# Refining a minibinder against DNA polymerase III subunit chi

The target is DNA polymerase III subunit chi from Gammaproteobacteria.

Target sequence: MTKVHFHQLQGTSEETIARALQLVCELANEAGKKQHSVLVYCRDATLVKSLEQSLWQHIPSSFLAHSTAADDSAPIFICSGEEPGDYHDMMINLDSDTPSWFSRFEHLAELIYGDEAQVQTKRERFAHYKHLGYPLGFSKVQNLKGAPVLL

Starting minibinder: QSLAARRRELERAMGAAKERVLKENPGAKPPPVSEIYRLLRSGDKAKLKKYVAQMKKRFPDSLAYAAFDEALQ

Computed backbone of the complex, before any changes:
Amino acid sequence: MTKVHFHQLQGTSEETIARALQLVCELANEAGKKQHSVLVYCRDATLVKSLEQSLWQHIPSSFLAHSTAADDSAPIFICSGEEPGDYHDMMINLDSDTPSWFSRFEHLAELIYGDEAQVQTKRERFAHYKHLGYPLGFSKVQNLKGAPVLL
Amino acid sequence: QSLAARRRELERAMGAAKERVLKENPGAKPPPVSEIYRLLRSGDKAKLKKYVAQMKKRFPDSLAYAAFDEALQ
């Protein structure tokens, strides 16, 4: 059963966008140390470009290799569509919606950031997982690492 | 020298080159690095060197591929 964890980013709406990108990089880096593959779900093309820059800059002396194509077998797949490929270890949800296929993943990280409507959508999603009895955790994000990327 | 040791040596050299690019040009557009990552994990310096040389020719304005090529000399 998928283990779900909600990460609340703190700050103004704009600050939480940059902080969400930093958190994605940190989670993906930690997963990579365990040789776990990562799918990052995001439909916003502008935010995808910002994430690609963030991954490049996160650890200046290291590589967080990614692809936007599932069949590249990259350790990090930035998915904007309906096809999760062969990814099943960790899903990081940078989008306001959650794909129905989230349950094929061992771990799901939901990110709470952005404007009030996005935050409310994620709170409703938290209640949904709780009602369904998923293993569910919550953290307020502290002490992010890496260089912030301006959108 | 073990495969693990060769891999770490290549990763250190390529990481130092990347770090230099970021210090000198922090806004530089990231190159597509998934094949570099794959080749680094293999520890095959000859294949990595060949790939980087090809990408430097294909993307002559890339500070990253130029720095990678230099680091693999």

Every structure and binding effect described here is computed, and none is measured.

## 1. V33L

The binder mutation V33L is expected to enhance affinity greatly over the starting design. In helix 2, V33 lies against the target's W56, F63 and A65, whereas the longer leucine keeps only W56. Nearby, binder Y37 gives up target P75 and reaches F63 and H66, and binder A28 gains a backbone hydrogen bond to W56. The benefit may therefore come from a better seating of the surrounding residues. This candidate becomes the parent, the best design so far, on which further mutations are made.

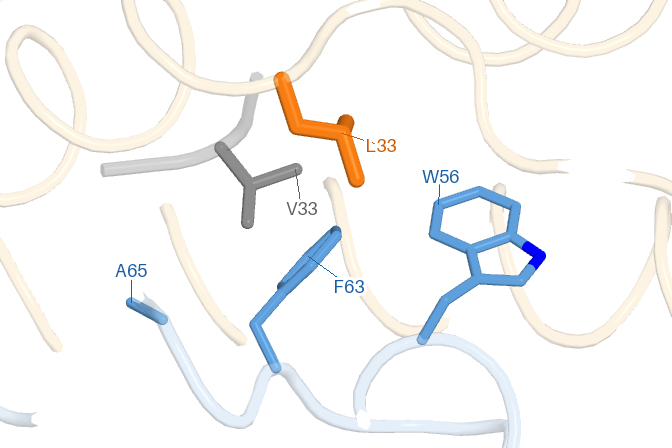
V33L is shown near target W56, F63 and A65, with the old side chain in gray, the new one in orange and target residues in blue. The close-ups each come from a single predicted structure, whose polar contacts are dashed; only those that persist from model to model count as bonds in the text.

## 2. M14F, R38V and F68Y

Together, M14F, R38V and F68Y are expected to reduce affinity sharply. Phenylalanine at position 14 in helix 1 still meets the target's F63, but valine in helix 2 cannot keep the salt bridge from R38 to target D72. In helix 4, tyrosine only grazes target W56 and F63, which F68 rests against, and binder K18 also leaves F63. Both the lost charge pair and the looser aromatic packing could contribute. The parent is kept.

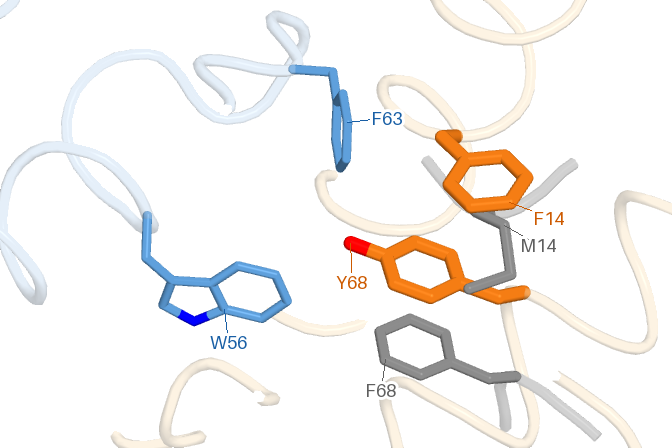
F68Y and M14F appear beside target W56 and F63.

## 3. G15A

G15A is expected to hurt considerably. The helix 1 glycine only skims the target's loop from P60 to F63, while alanine settles against S62. However, binder E19 loses its backbone hydrogen bond with target P60, and binder R38 loses its salt bridge to D72. In this parent, the added methyl group may shift the binder enough to cost more than it gains, and the mutation is set aside.

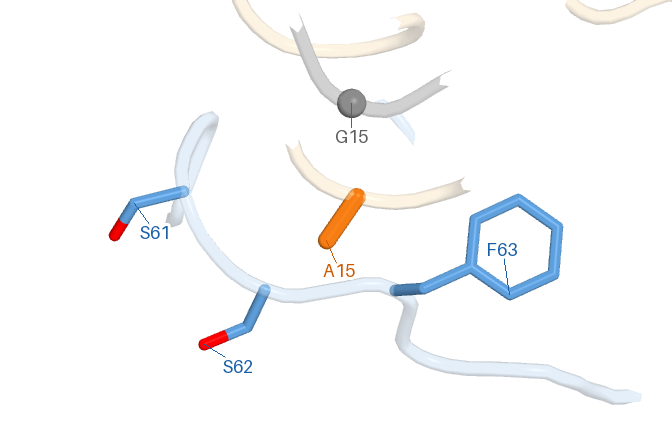
G15A is drawn with target S61, S62 and F63.

## 4. K29H, Y37H and R41L

A large drop in affinity is expected from K29H, Y37H and R41L. The loop histidine at 29 gains a hydrogen bond to target Q53, and binder I36 reaches F63, but helix 2 loses much of its hold. Where Y37 covers the target's F63, A65 and H66, the smaller histidine keeps only A65. R41 hydrogen-bonds to the backbone of target D72 and leans on A74, whereas leucine finds no lasting partner. The R38 salt bridge also disappears. These losses probably outweigh the gains, so the parent stands.

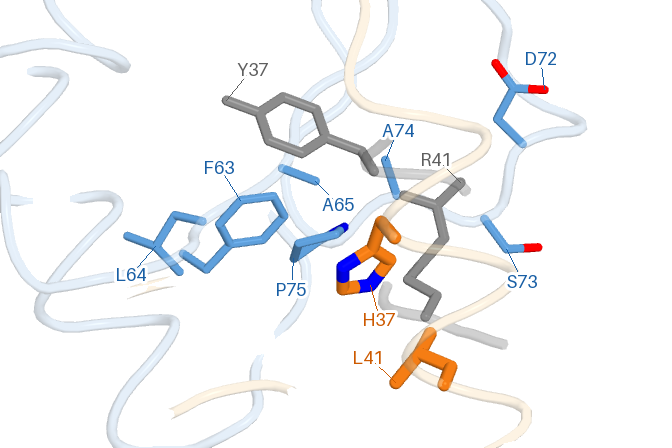
Y37H and R41L are shown with target F63, L64, A65 and the stretch from D72 to P75.

## 5. F59Y

F59Y is expected to leave affinity about the same. Neither residue at this binder loop position stays in contact with the target, so the added hydroxyl presumably has little to gain or disturb. The parent keeps F59.

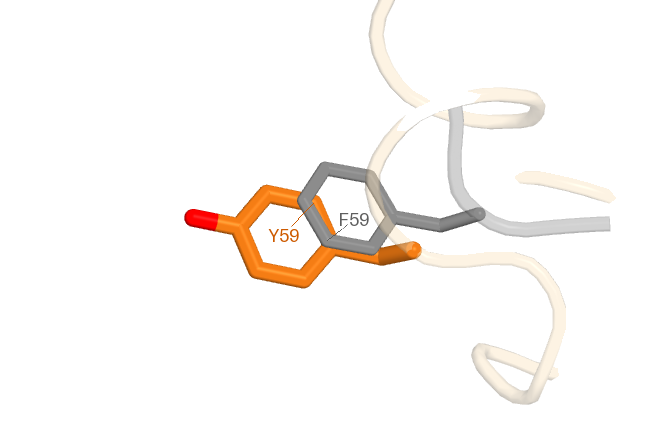
F59Y is shown with no target residue close enough to draw.

## 6. R41D

R41D is expected to reduce affinity substantially. The short aspartate loses the arginine's hydrogen bond to the backbone of target D72 and its packing against A74, although binder I36 picks up F63. Like leucine earlier, it apparently lacks the reach for this patch, and its negative charge may be unwelcome near D72. The mutation is dropped.

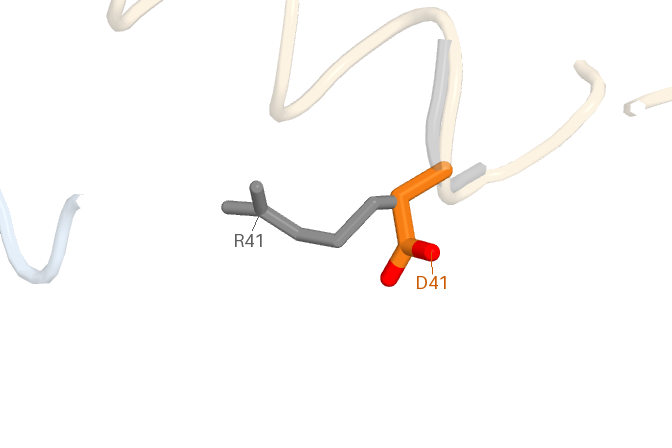
R41D is shown with the old binder superimposed on the new pose and no target residue near enough to draw.

## 7. E19V

With E19V, affinity is expected to fall steeply. Valine in helix 1 still touches the target's P60 and S61, but the backbone hydrogen bond with P60 goes. Binder R38 also loses D72, while I36 gains F63. Valine branches close to the backbone and is less comfortable in a helix than glutamate, which may alter how helix 1 meets the target loop. E19 stays.

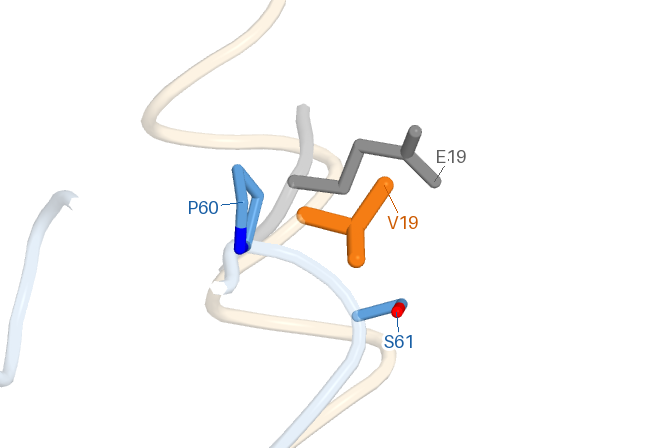
E19V appears next to target P60 and S61.

## 8. K18T

The mutation K18T is expected to hurt badly. From helix 1, the lysine hydrogen-bonds to the backbone of target W56, I59 and S62, and also lies against W56, P60 and F63. Threonine keeps only the packing with W56 and P60. Binder E19 loses S61 and its hydrogen bond with P60, and A28 loses its bond to W56, though I36 gains F63. A long side chain ending in an amine suits a cluster of backbone carbonyls, and threonine seems too short to substitute. The parent is unchanged.

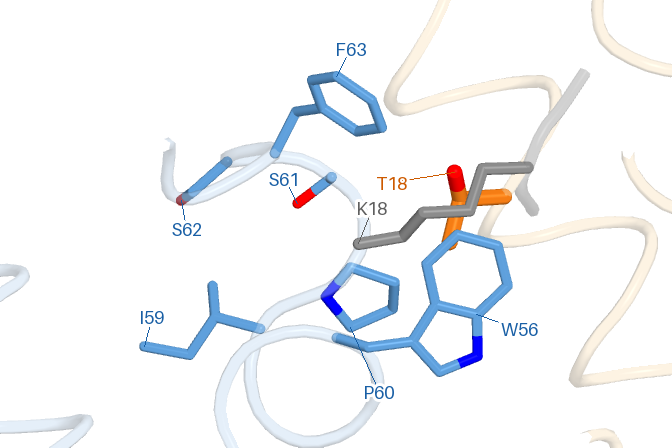
K18T is drawn with target W56 and the loop from I59 to F63.

## 9. E11Y, K29P and Y37I

Combining E11Y, K29P and Y37I is expected to reduce affinity severely. The candidate has no reliable predicted placement on the target, so its contacts cannot be read. In the parent, E11 in helix 1 and K29 in the loop only brush the target, while Y37 covers target F63, A65 and H66. Losing that ring is a plausible cause, but proline could also distort the loop. None of these mutations is kept.

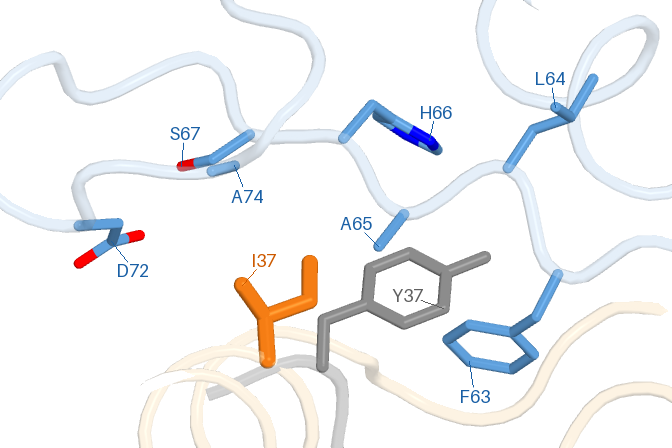
Y37I is shown with target F63 through S67, D72 and A74.

## 10. G15A, R41F and A64M

As a set, G15A, R41F and A64M are expected to enhance affinity. Phenylalanine at 41 trades the arginine's hydrogen bond for broad packing against the target's A65, H66, D72, A74 and P75. Methionine extends from helix 4 to target W56, with which A64 has no stable contact, and A15 rests on S62 and F63. In helix 1, R7 gains a hydrogen bond to the backbone of target S73, and R8 gains one to Q35.

There are costs: binder K18 leaves F63, L22 leaves W56, and E19 loses its hydrogen bond with P60. The added nonpolar packing plausibly outweighs them, but no single mutation can be credited. G15A alone is expected to hurt, so here it is either suited to its new neighbors or offset by them. This candidate becomes the parent, with all three mutations.

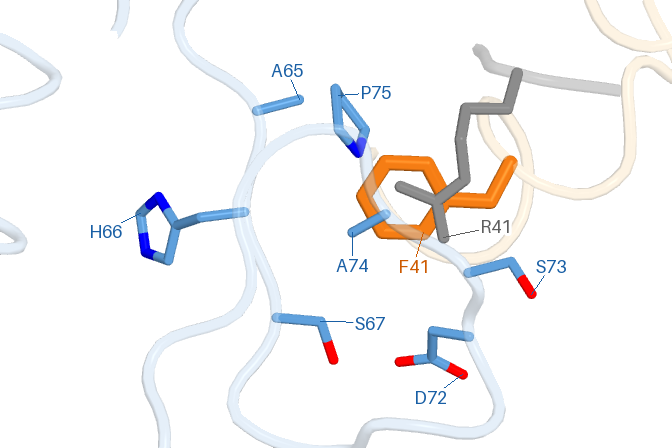
R41F is shown with target A65, H66, S67 and the stretch from D72 to P75.

## 11. A15G, P31L and Y37F

A15G, P31L and Y37F are expected to hurt markedly against the new parent. Glycine loosens the contact with target S62 and F63, and leucine in the loop loses the faint touch of P31 on W56. F37 keeps the tyrosine's packing partners. Binder K18 regains F63 and E19 its bond with P60, but the hydrogen bonds from R7 to S73 and R8 to Q35 vanish, and F41 leaves H66. The earlier contacts appear to return at the expense of the newer ones, though the responsible mutation is unclear. The parent is retained.

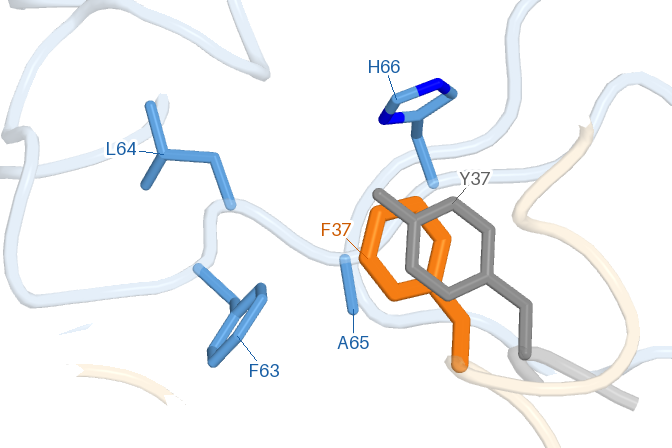
Y37F appears with target F63, L64, A65 and H66.

## 12. K29Y

K29Y is expected to reduce affinity. Lysine and tyrosine alike only graze the target's W56 from this loop position, and binder P31 actually moves into contact with W56. The contacts do not explain the decline, and K29 stays.

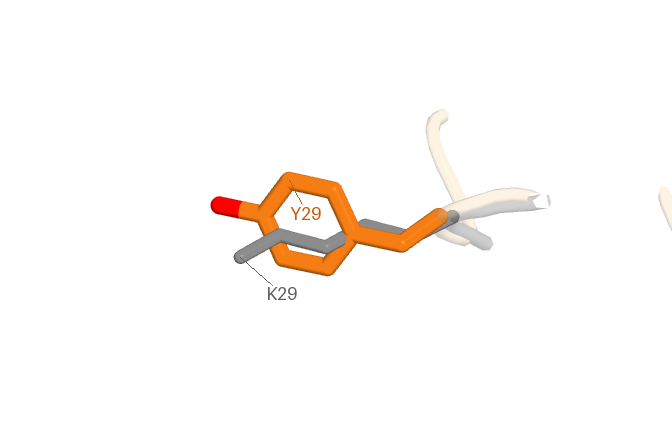
K29Y is shown with no target residue within drawing range.

## 13. P32G

P32G is also expected to hurt. Neither residue holds a contact with the target, but binder R8 loses its hydrogen bond to Q35, while P31 gains W56. Replacing rigid proline with flexible glycine may loosen the loop leading into helix 2, an indirect cost. The proline is kept.

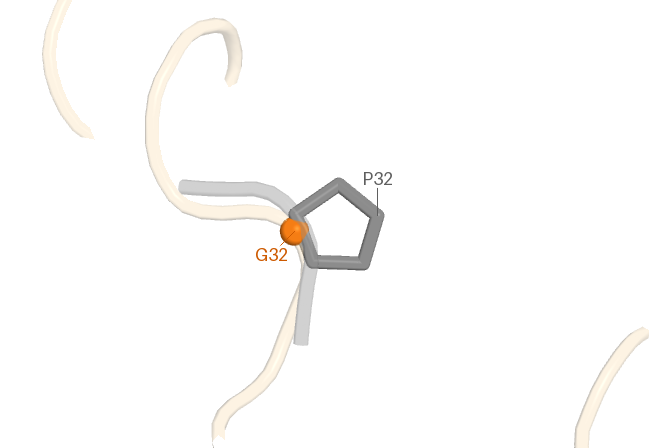
P32G is pictured without target residues, as none lies close enough.

## 14. R8Q, M14W and F41W

Affinity is expected to drop greatly with R8Q, M14W and F41W. Tryptophan at 14 touches target W56 as well as F63, and binder L22 regains W56. Tryptophan at 41 gains F63 and S73, including a hydrogen bond to the S73 backbone, but gives up A65 and H66. Meanwhile, Q8 loses target Q35, and binder R7 loses its bond to S73, A15 leaves F63 and F68 leaves W56. The bulkier rings may win contacts by displacing their neighbors, although R8Q could share the blame. The parent stands.

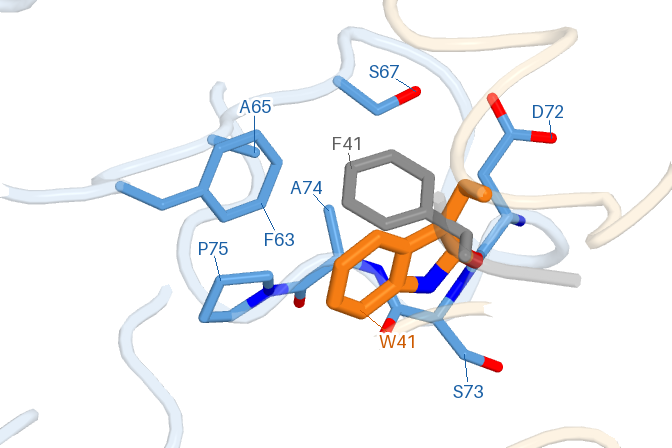
F41W is drawn with target F63, A65, S67 and the stretch from D72 to P75.

## 15. P26V

Lower affinity is expected from P26V. The loop proline just brushes the target's Q57, and valine has no lasting contact, while binder P31 gains W56. Such small changes explain little, but as at position 32, proline may help hold the loop's shape. P26 remains.

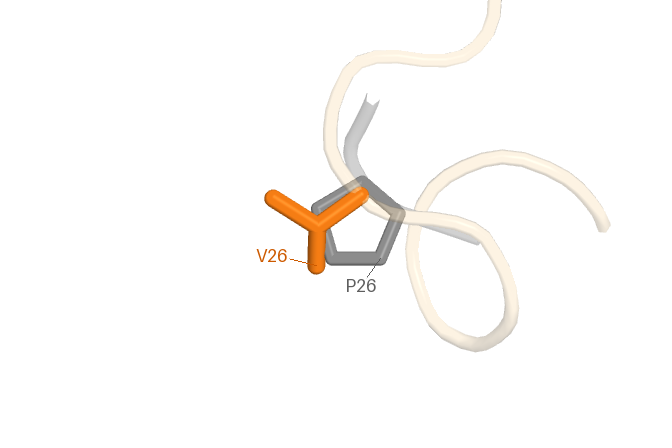
P26V is shown with no target residue near enough to include.

## 16. A15N

A15N is expected to reduce affinity strongly. Asparagine keeps the packing against target S62 and F63 and adds hydrogen bonds to the backbone of S61 and F63. Binder K18 gains F63 and P31 gains W56, but K18 loses its hydrogen bond to the backbone of I59. A larger polar group in this tight spot may disturb the lysine, and it must shed water to form its own bonds. The parent keeps alanine.

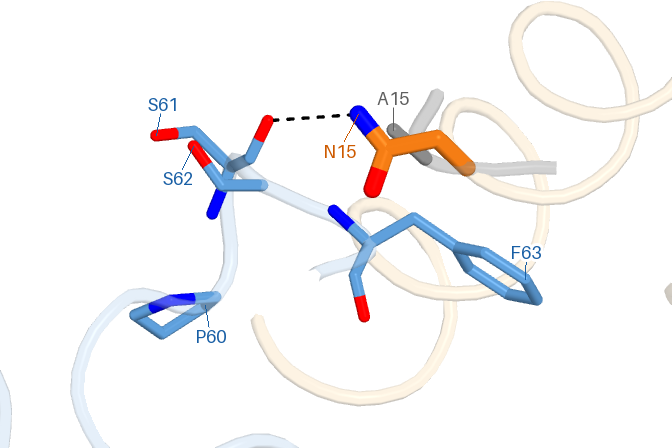
A15N appears alongside target P60, S61, S62 and F63.

## 17. M14V

M14V is expected to hurt a great deal. Valine still touches the target's F63, and binder P31 gains W56. However, A15 leaves target S62, K18 loses its bond to I59, and F41 leaves H66. Since the phenylalanine and tryptophan candidates also fare poorly, albeit with other mutations present, methionine's flexible, unbranched chain may simply fit this space best. M14 is retained.

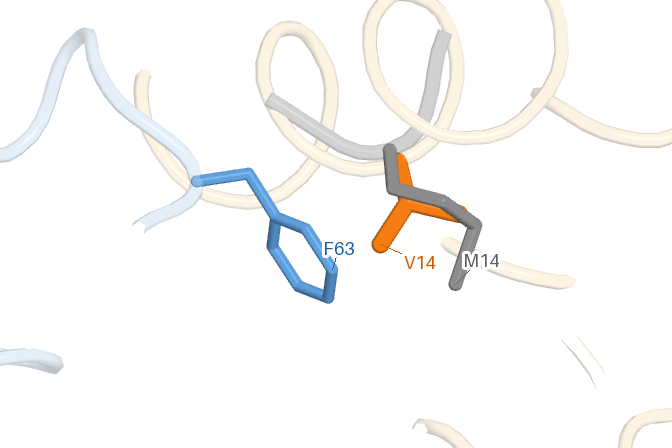
M14V is shown beside target F63.

## 18. R7Q, R8K and F68D

Together, R7Q, R8K and F68D are expected to reduce affinity drastically. The predicted complex is too uncertain to assign new contacts. In the parent, R7 hydrogen-bonds to the backbone of target D72 and S73, R8 bonds to Q35, and F68 lies against W56 and F63. Putting a charged aspartate beside those rings is probably costly, though replacing the arginines may matter too. The parent is kept.

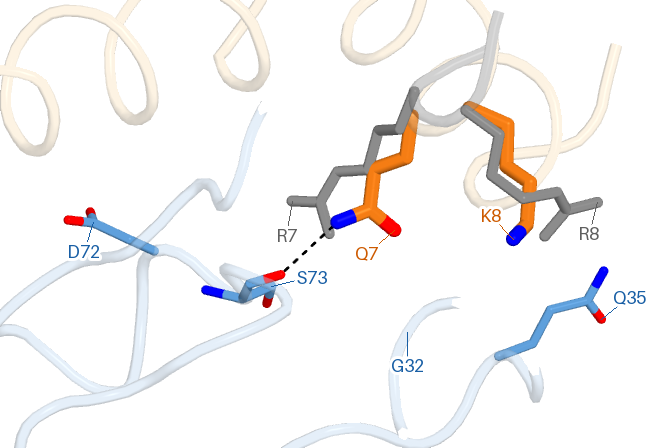
R7Q and R8K are drawn with target G32, Q35, D72 and S73.

## The resulting design

The best design overall is candidate 10, which carries G15A, V33L, R41F and A64M. Its interface is predicted with confidence, and it is expected to bind much more tightly than the starting design.

Final sequence: QSLAARRRELERAMAAAKERVLKENPGAKPPPLSEIYRLLFSGDKAKLKKYVAQMKKRFPDSLMYAAFDEALQ

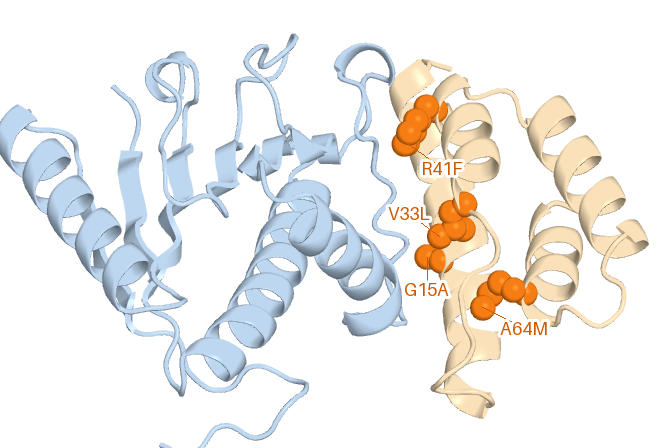
The whole complex is shown with the target in pale blue, the binder in pale orange and the side chains that differ from the start as orange spheres.

## What this target wants from a binder

The predictions favor nonpolar side chains fitted around the target's W56 and F63. Binder P30, L33 and M64 cover W56, while M14, A15, Y37 and L40 cover F63, and F68 touches both. Leucine is clearly preferred to valine at 33. Aromatic rings at 37 and 41 extend the interface over target A65 and H66, with F41 reaching D72, A74 and P75, although its advantage is seen only alongside A15 and M64.

The favored polar contacts come from long, basic side chains, mostly directed at the target's backbone. Binder K18 bonds to W56, I59 and S62, R7 to D72 and S73, and R8 to Q35. Beside the lysine, E19 and L22 rest against target P60.

The predictions argue against shortening K18, placing valine at 14 or 19, putting aspartate at 41, or replacing the loop prolines at 26 and 32. Position 15 appears to need a small residue, with the choice of glycine or alanine depending on its surroundings. Extra bulk or a new hydrogen bond is not favored for its own sake, since the candidates that add them often lose contacts elsewhere.